User: A loop methionine, flanked by glycine and serine, sits beside the helices at this site on flavohemoprotein. How does the starting minibinder meet that surface?

Target: MEQSDSDMVFQSYGRCCNNEEFFKDFYDRFMGSSADIRNLFANTDMKAQRHLLRNGIMQLVLYARGMSDTKLRALGKSHDRTGYNIRPEWYRLWLDALIATLRQHDSEFSPEIEAAWNRAITPGIDIIRQAY

Starting binder: MMTALELIADIAELLRENPGLDKGYAAHLRNILSHMREYVADGEADKARKVLTSTRATLKRRIAAQ

Folding the sequences together gives this model.
């Protein structure tokens, strides 16, 4: 039976998100992708940051499943140039790190699931990025 | 038809009744319920009901398969 992109993503994330190493491995990749990103997190409590990541990914997944963009707009405001100043080009690095981490952690990962993730969460990422 | 709040309550009860479920999967569902309570409080009960309906169906299949 073929599943929708949002359903595949929902189930894929559910297989990964109960392992704390998923979020640690994500940040290793993300911070390793750019010295500016590593500097952004230099004094961050990374345990707290992994909790925020867990919630943010869920908000993207639930938006893909049909929830409103209200929480994503709030994330965009906090990450724009008046808040944390998260540069728009870093969201591609963020997505690349997420996909690589999913490939490592999701025992069912496949090109089909990878494509589903890219299609399903890009609209939500765009909402966050466009607030810059 | 169940409301979003009734679905949240029923999913929570199914989790309590089935402590043999994979702990990671149960934790994932509890996180979903936490987010859904917030969406319902924000006036998105109809959207939440649709997501919760499919979530409950999947949970019941997992319970039946254990």
């Amino acid at each position: 039976m073929e599943q929708s992109d949002s359903d595949m993503v929902f189930q894929s994330y559910g297989r990964c998100c109960n392992n704390e190493e998923f979020f640690k491995d994500f940040y290793d990749r993300f911070m390793g992708s750019s010295a500016d990103i590593r500097n952004l997190f230099a004094n961050t409590d990374m345990k707290a940051q992994r909790h925020l990541l867990r919630n943010g990914i869920m908000q993207l997944v639930l938006y893909a499943r049909g929830m409103s963009d209200t929480k994503l707009r709030a994330l965009g405001k906090s990450h724009d140039r008046t808040g944390y100043n998260i540069r728009p080009e870093w969201y591609r690095l963020w997505l690349d790190a997420l996909i690589a981490t999913l490939r490592q952690h999701d025992s069912e990962f496949s090109p089909e699931i990878e494509a589903a993730w890219n299609r399903a969460i890009t609209p939500g990422i765009d909402i966050i990025r466009q607030a810059y | 038809m169940m409301t979003a709040l009734e679905l949240i309550a029923d999913i929570a009860e199914l989790l309590r009744e089935n402590p043999g479920l994979d702990k990671g999967y149960a934790a994932h569902l509890r996180n979903i319920l936490s987010h859904m309570r917030e969406y319902v409080a924000d006036g998105e009960a109809d959207k939440a009901r649709k997501v919760l309906t499919s979530t409950r169906a999947t949970l019941k299949r997992r319970i039946a398969a254990q």

Expert: The structures and binding changes described here all come from computation, with nothing measured at the bench.

That methionine is target M67, and binder M36, Y39 and K47 gather around it. Along the binder's second helix, H28 rests on target G14 and C17, I32 on F10 and M58, and H35 on N55, M58 and L62, while E38 forms a salt bridge with target K71. From the third helix, E44 hydrogen bonds to target S68, and V51 and S54 meet target R65.

User: Describe the change in predicted affinity resulting from H28T.

Expert: Predicted affinity holds steady. The smaller threonine gives up target G14 and C17 and leans on F10 instead, apparently an even trade. The starting design remains the incumbent, the best so far and the base for the next variant.

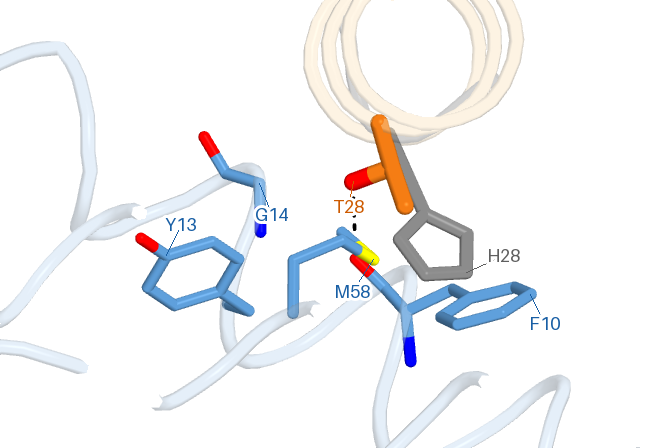
H28T near target F10, Y13, G14 and M58, with the old binder laid onto the new pose, the old side chain gray, the new one orange and target residues blue. Here and below, any dashes link polar atoms that lie close in one sampled model; the text follows the consensus of the predictions, so the two can differ.

User: Can the E44K variant out-bind the incumbent?

Expert: No, it is predicted to fall far short. The glutamate hydrogen bonds to both the backbone and side chain of target S68. Lysine reverses the charge and cannot accept such bonds, which may be why this variant has no reliable placement on the target.

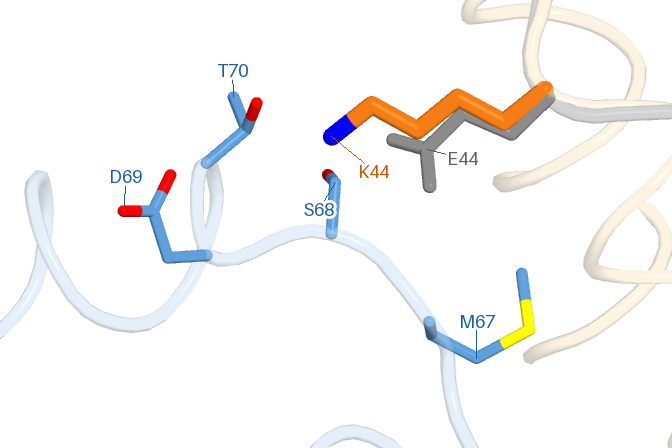
E44K laid onto the earlier design's pose, beside target M67, S68, D69 and T70.

User: Will the target be bound less tightly after E44L/V51K?

Expert: Yes, far less tightly in the prediction. Leucine has no polar group for target S68, and lysine brings a positive charge to where valine touched target R65. Either could hurt, but the bound arrangement is too uncertain to show new contacts.

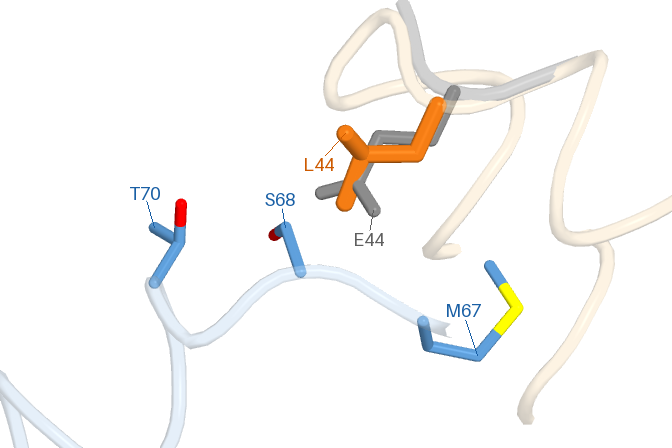
E44L laid onto the earlier design's pose, beside target M67, S68 and T70.

User: How does predicted affinity change with H28T/A48W?

Expert: It stays about level. T28 hydrogen bonds to the backbone of target F10 and G14. On the third helix, where alanine only grazed target M67, tryptophan covers M58, Q59, M67 and K71. However, the binder shifts, and its H35 and M36 both lose target L62, so the losses may cancel the gains.

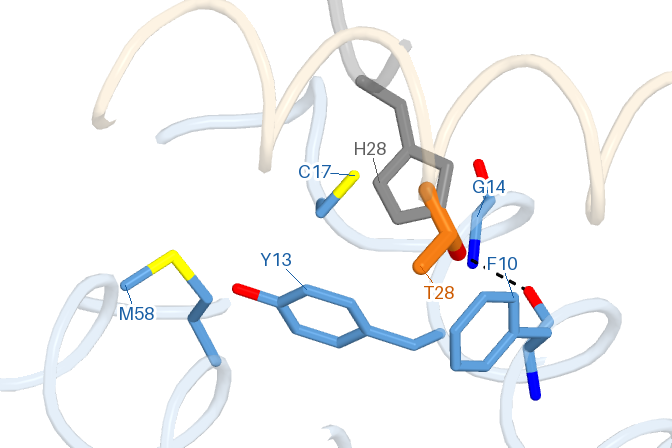
H28T with target F10, Y13, G14, C17 and M58.

User: Can H28Y out-bind the incumbent?

Expert: Yes, it is predicted to. Tyrosine keeps histidine's contacts with target G14 and C17, adds F10, Y13 and M58, and hydrogen bonds to the F10 backbone. A larger ring with a polar tip seems to suit this mostly nonpolar patch. H28Y is carried forward as the incumbent.

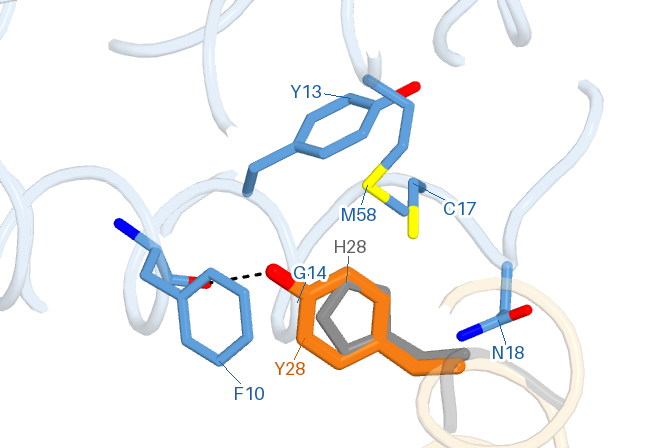
H28Y among target F10, Y13, G14, C17 and M58.

User: Will E44R loosen the hold on the target?

Expert: Yes, the modelled hold is far looser, and no dependable pose emerges. Arginine is a positively charged hydrogen bond donor, so it probably cannot replace glutamate as an acceptor for target S68.

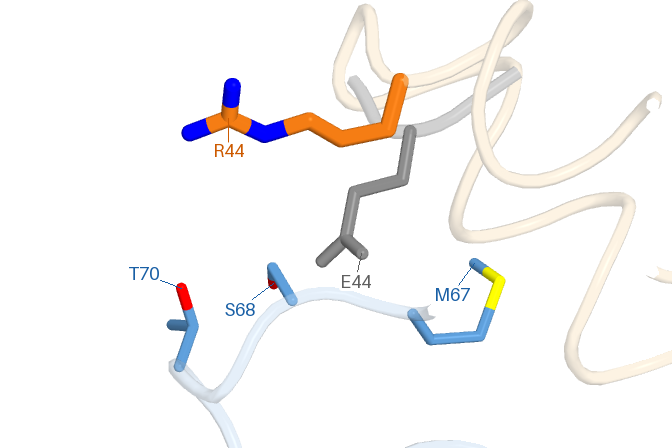
E44R beside target M67, S68 and T70.

User: What happens to predicted affinity with Y39T/E44Q?

Expert: It falls steeply. Binder Y39 spans target L62, M67 and K71, whereas threonine reaches only M67. Glutamine keeps a hydrogen bond to target S68 but loses the one to its backbone. New third-helix contacts with target D7, F10 and Q11 do not compensate, and neither mutation can be blamed alone.

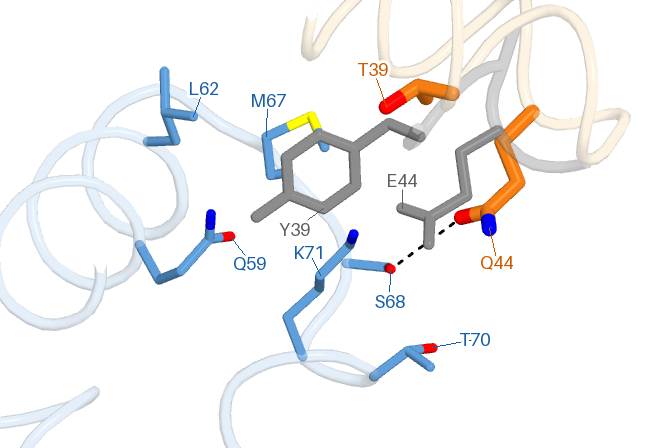
Y39T/E44Q with target L62, M67, S68 and K71.

User: Can Y28H/V51I bind better than the incumbent?

Expert: No, it is expected to fall short. Histidine retreats to target G14 and C17, giving up tyrosine's backbone bond and wider packing. Isoleucine touches target R65 and M67 just as valine does. The reversal at position 28 is the likelier cause, though V51I may contribute.

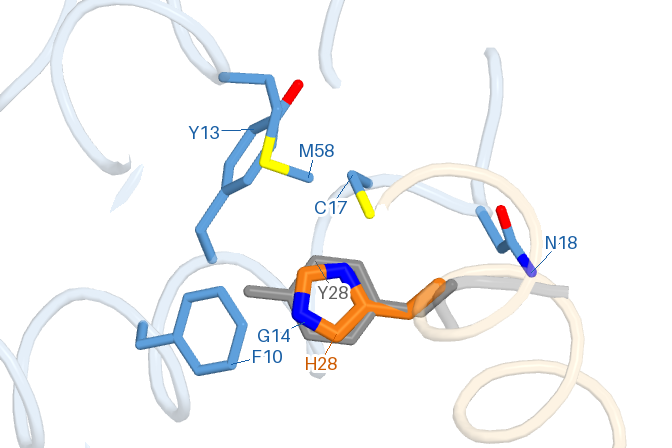
Y28H among target F10, Y13, G14, C17 and M58.

User: Will the target be held less tightly after E44Y?

Expert: Yes, predicted binding is much weaker, and where the binder sits is unclear. Tyrosine can hydrogen bond, but a hydroxyl on a bulky ring presumably cannot reproduce the carboxylate's grip on target S68.

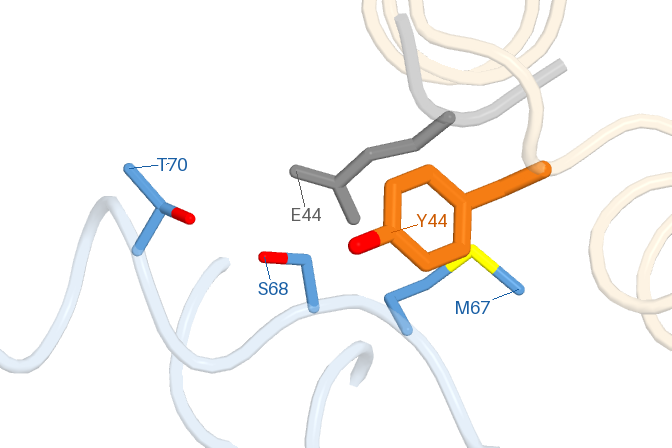
E44Y beside target M67, S68 and T70.

User: Describe the effect of A48S/V51I on predicted affinity.

Expert: It falls. Serine, like alanine, only brushes target M67. Isoleucine adds target L62 to valine's contacts, while binder K47 slips off target S68. These small changes do not clearly explain the drop.

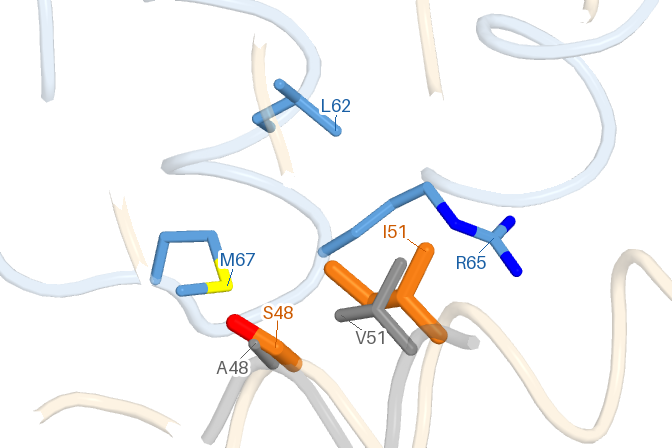
A48S/V51I near target L62, R65 and M67.

User: With Y28 in place, can E44K out-bind the incumbent?

Expert: No, its computed binding again falls far short, with no trustworthy pose. The tyrosine's extra packing apparently cannot make up for removing the glutamate that holds target S68.

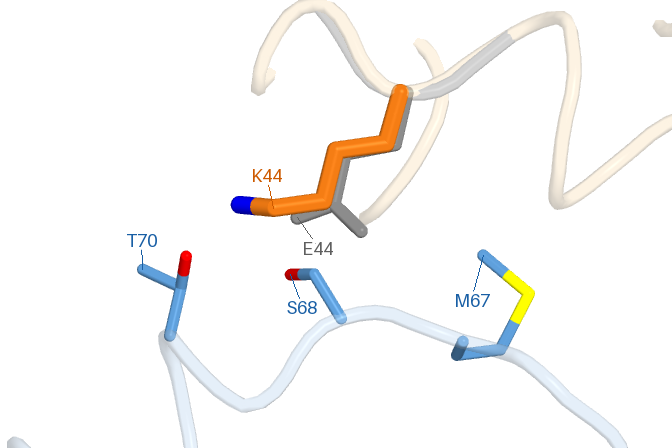
E44K overlaid on the earlier design's pose, with target M67, S68 and T70.

User: Will E44L alone weaken binding?

Expert: Yes, greatly, according to the prediction. Leucine makes neither of glutamate's hydrogen bonds and scarcely reaches target S68. Since leucine is neutral, the trouble at this position appears to go beyond introducing a positive charge.

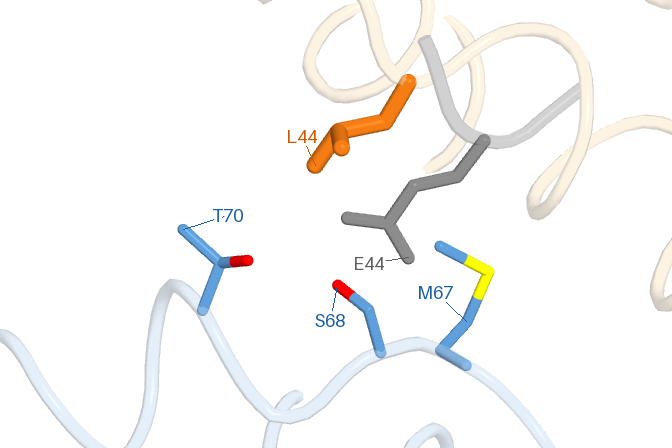
E44L beside target M67, S68 and T70.

User: How does predicted affinity respond to E38D?

Expert: It is essentially unchanged. The shorter aspartate keeps the negative charge but hardly reaches target K71, so the direct salt bridge looks dispensable. The incumbent retains E38.

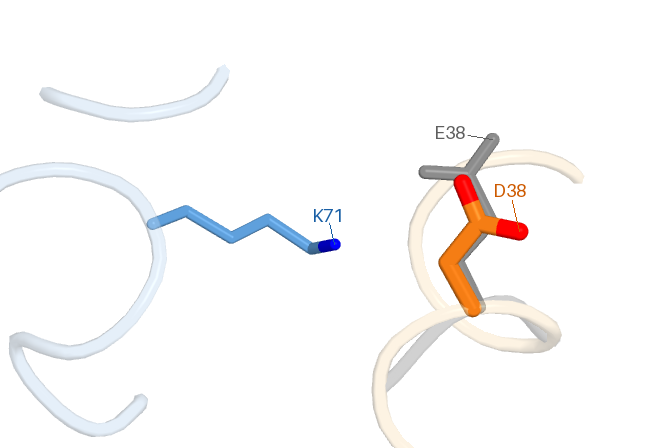
E38D next to target K71.

User: Can the T55W variant out-bind the incumbent?

Expert: No, it is modelled as weaker. This third-helix threonine only skims target F10, while tryptophan lies against F10 and L62. Binder M36 loses its own contact with target L62, so the large ring may be disturbing existing packing.

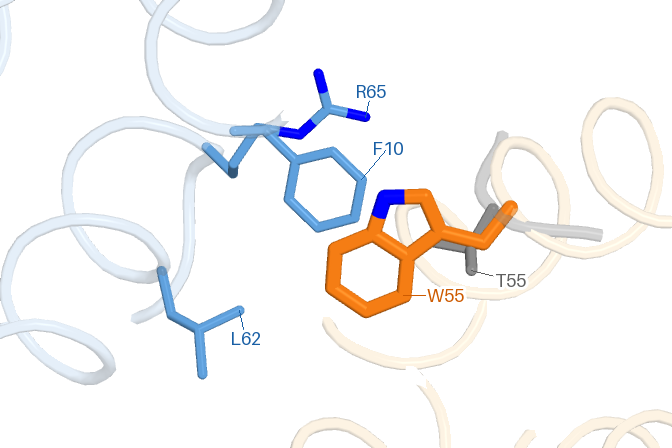
T55W near target F10, L62 and R65.

User: Will the target be bound less tightly after Y39L?

Expert: Yes, far less tightly by prediction, and the binder cannot be placed with confidence. Leucine is hydrophobic but probably lacks the reach and flat face that let tyrosine lie across target L62, M67 and K71.

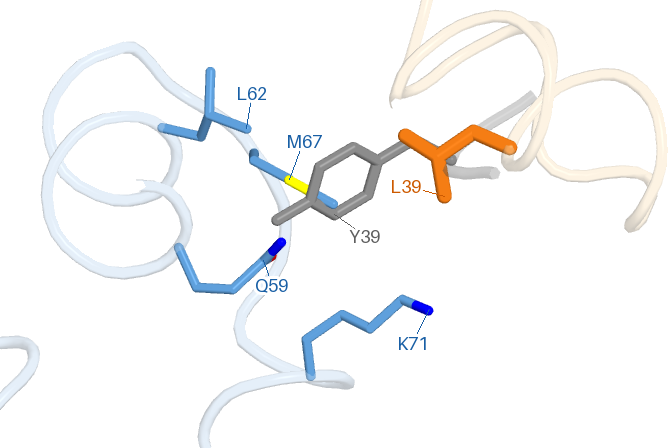
Y39L with target Q59, L62, M67 and K71.

User: Describe the change in predicted affinity from E38F.

Expert: It drops. Phenylalanine rests against target K71 in place of the salt bridge, and binder Y39 and K47 lose target L62 and S68 respectively. Given that aspartate is tolerated, the cost may lie in the lost charge or the added bulk.

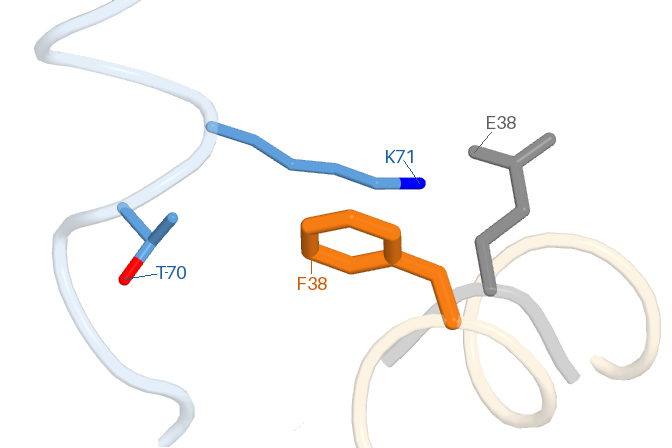
E38F next to target T70 and K71.

User: Can Y28W/K47R out-bind the incumbent?

Expert: No, it falls short in the prediction. Tryptophan keeps target F10, G14 and C17 but loses Y13, M58 and the backbone hydrogen bond. Arginine stays on target M67 and trades lysine's S68 contact for a bond to the G66 backbone. The losses at position 28 look the more likely cause.

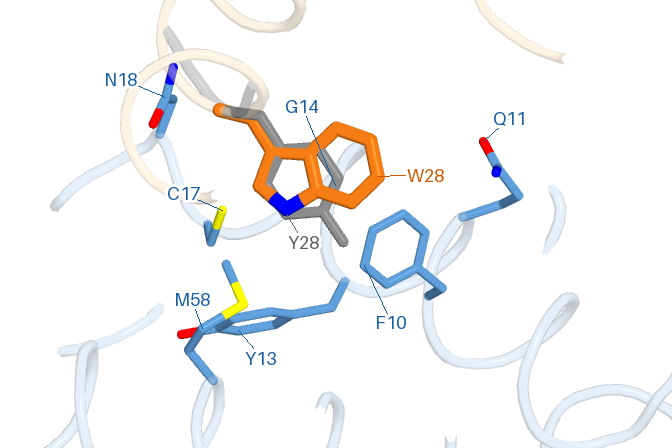
Y28W among target F10, Y13, G14, C17 and M58.

User: Will the target be held less tightly after N31F/K47R?

Expert: No, it is predicted to be held more tightly. On the second helix, asparagine makes only glancing contact with target M58, whereas phenylalanine settles against C17, R54, N55 and M58, where the sulfur-bearing side chains are plausible partners for a ring. Arginine bonds to the target G66 backbone while keeping M67 and S68. Neither mutation is tested alone, and both pass into the new incumbent.

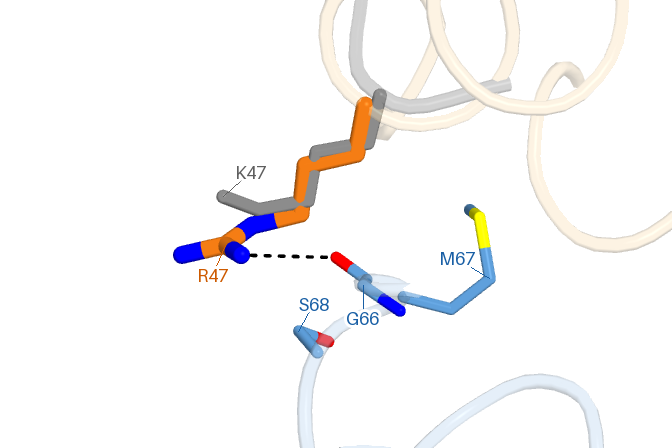
K47R beside target G66, M67 and S68.

User: What does I32V do to predicted affinity?

Expert: It rises. Valine touches target F10 and M58 as isoleucine does, and binder R62 gains a hydrogen bond to target Q11. A smaller side chain may let the helices settle better, though the local contacts do not show why. This variant becomes the incumbent.

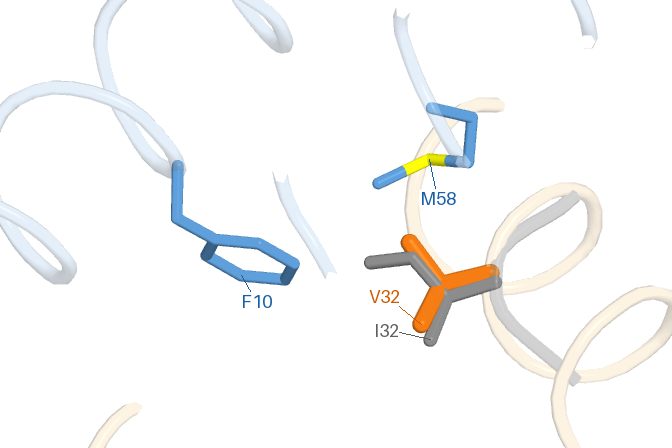
I32V with target F10 and M58.

User: Which design comes out best overall, and what does this target want from a binder?

Expert: The best carries H28Y/N31F/I32V/K47R and is predicted to bind far better than the start, in a confidently modelled complex.

Its sequence: MMTALELIADIAELLRENPGLDKGYAAYLRFVLSHMREYVADGEADRARKVLTSTRATLKRRIAAQ

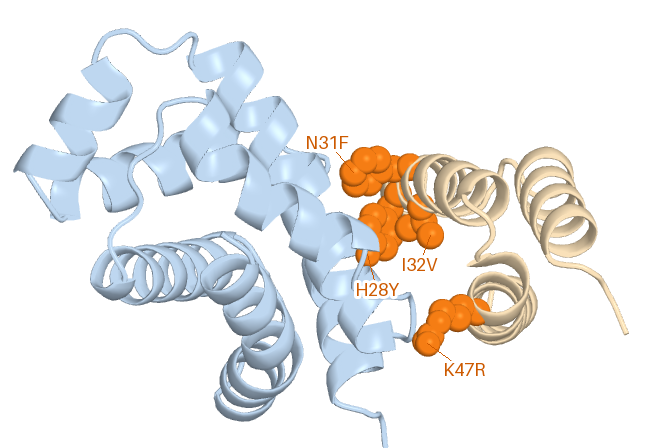
The whole final complex, with the target pale blue, the binder pale orange and side chains that differ from the start as orange spheres.

The predictions favor two anchors around the target's methionine loop. One is binder E44, bonded to the backbone and side chain of target S68. Every variant that replaces it fares far worse. The other is binder Y39, stretched across target L62, M67 and K71, where leucine is no substitute.

On the target's helices, they favor tyrosine at binder position 28, which combines broad packing with a bond to the target F10 backbone. Phenylalanine at 31, against target C17 and M58, and arginine at 47, reaching target G66, are supported as a pair. With those in place, valine is preferred to isoleucine at 32. Either acidic residue serves at 38, near target K71.

They argue against positive or hydrophobic side chains at binder position 44, smaller ones at 39, phenylalanine at 38 and tryptophan at 55. Tryptophan at 28 and replacements for V51 appear only in weaker double mutants, so the case against them is less certain. Extra bulk can add contacts without improving predicted binding, particularly when existing packing on target L62 is lost.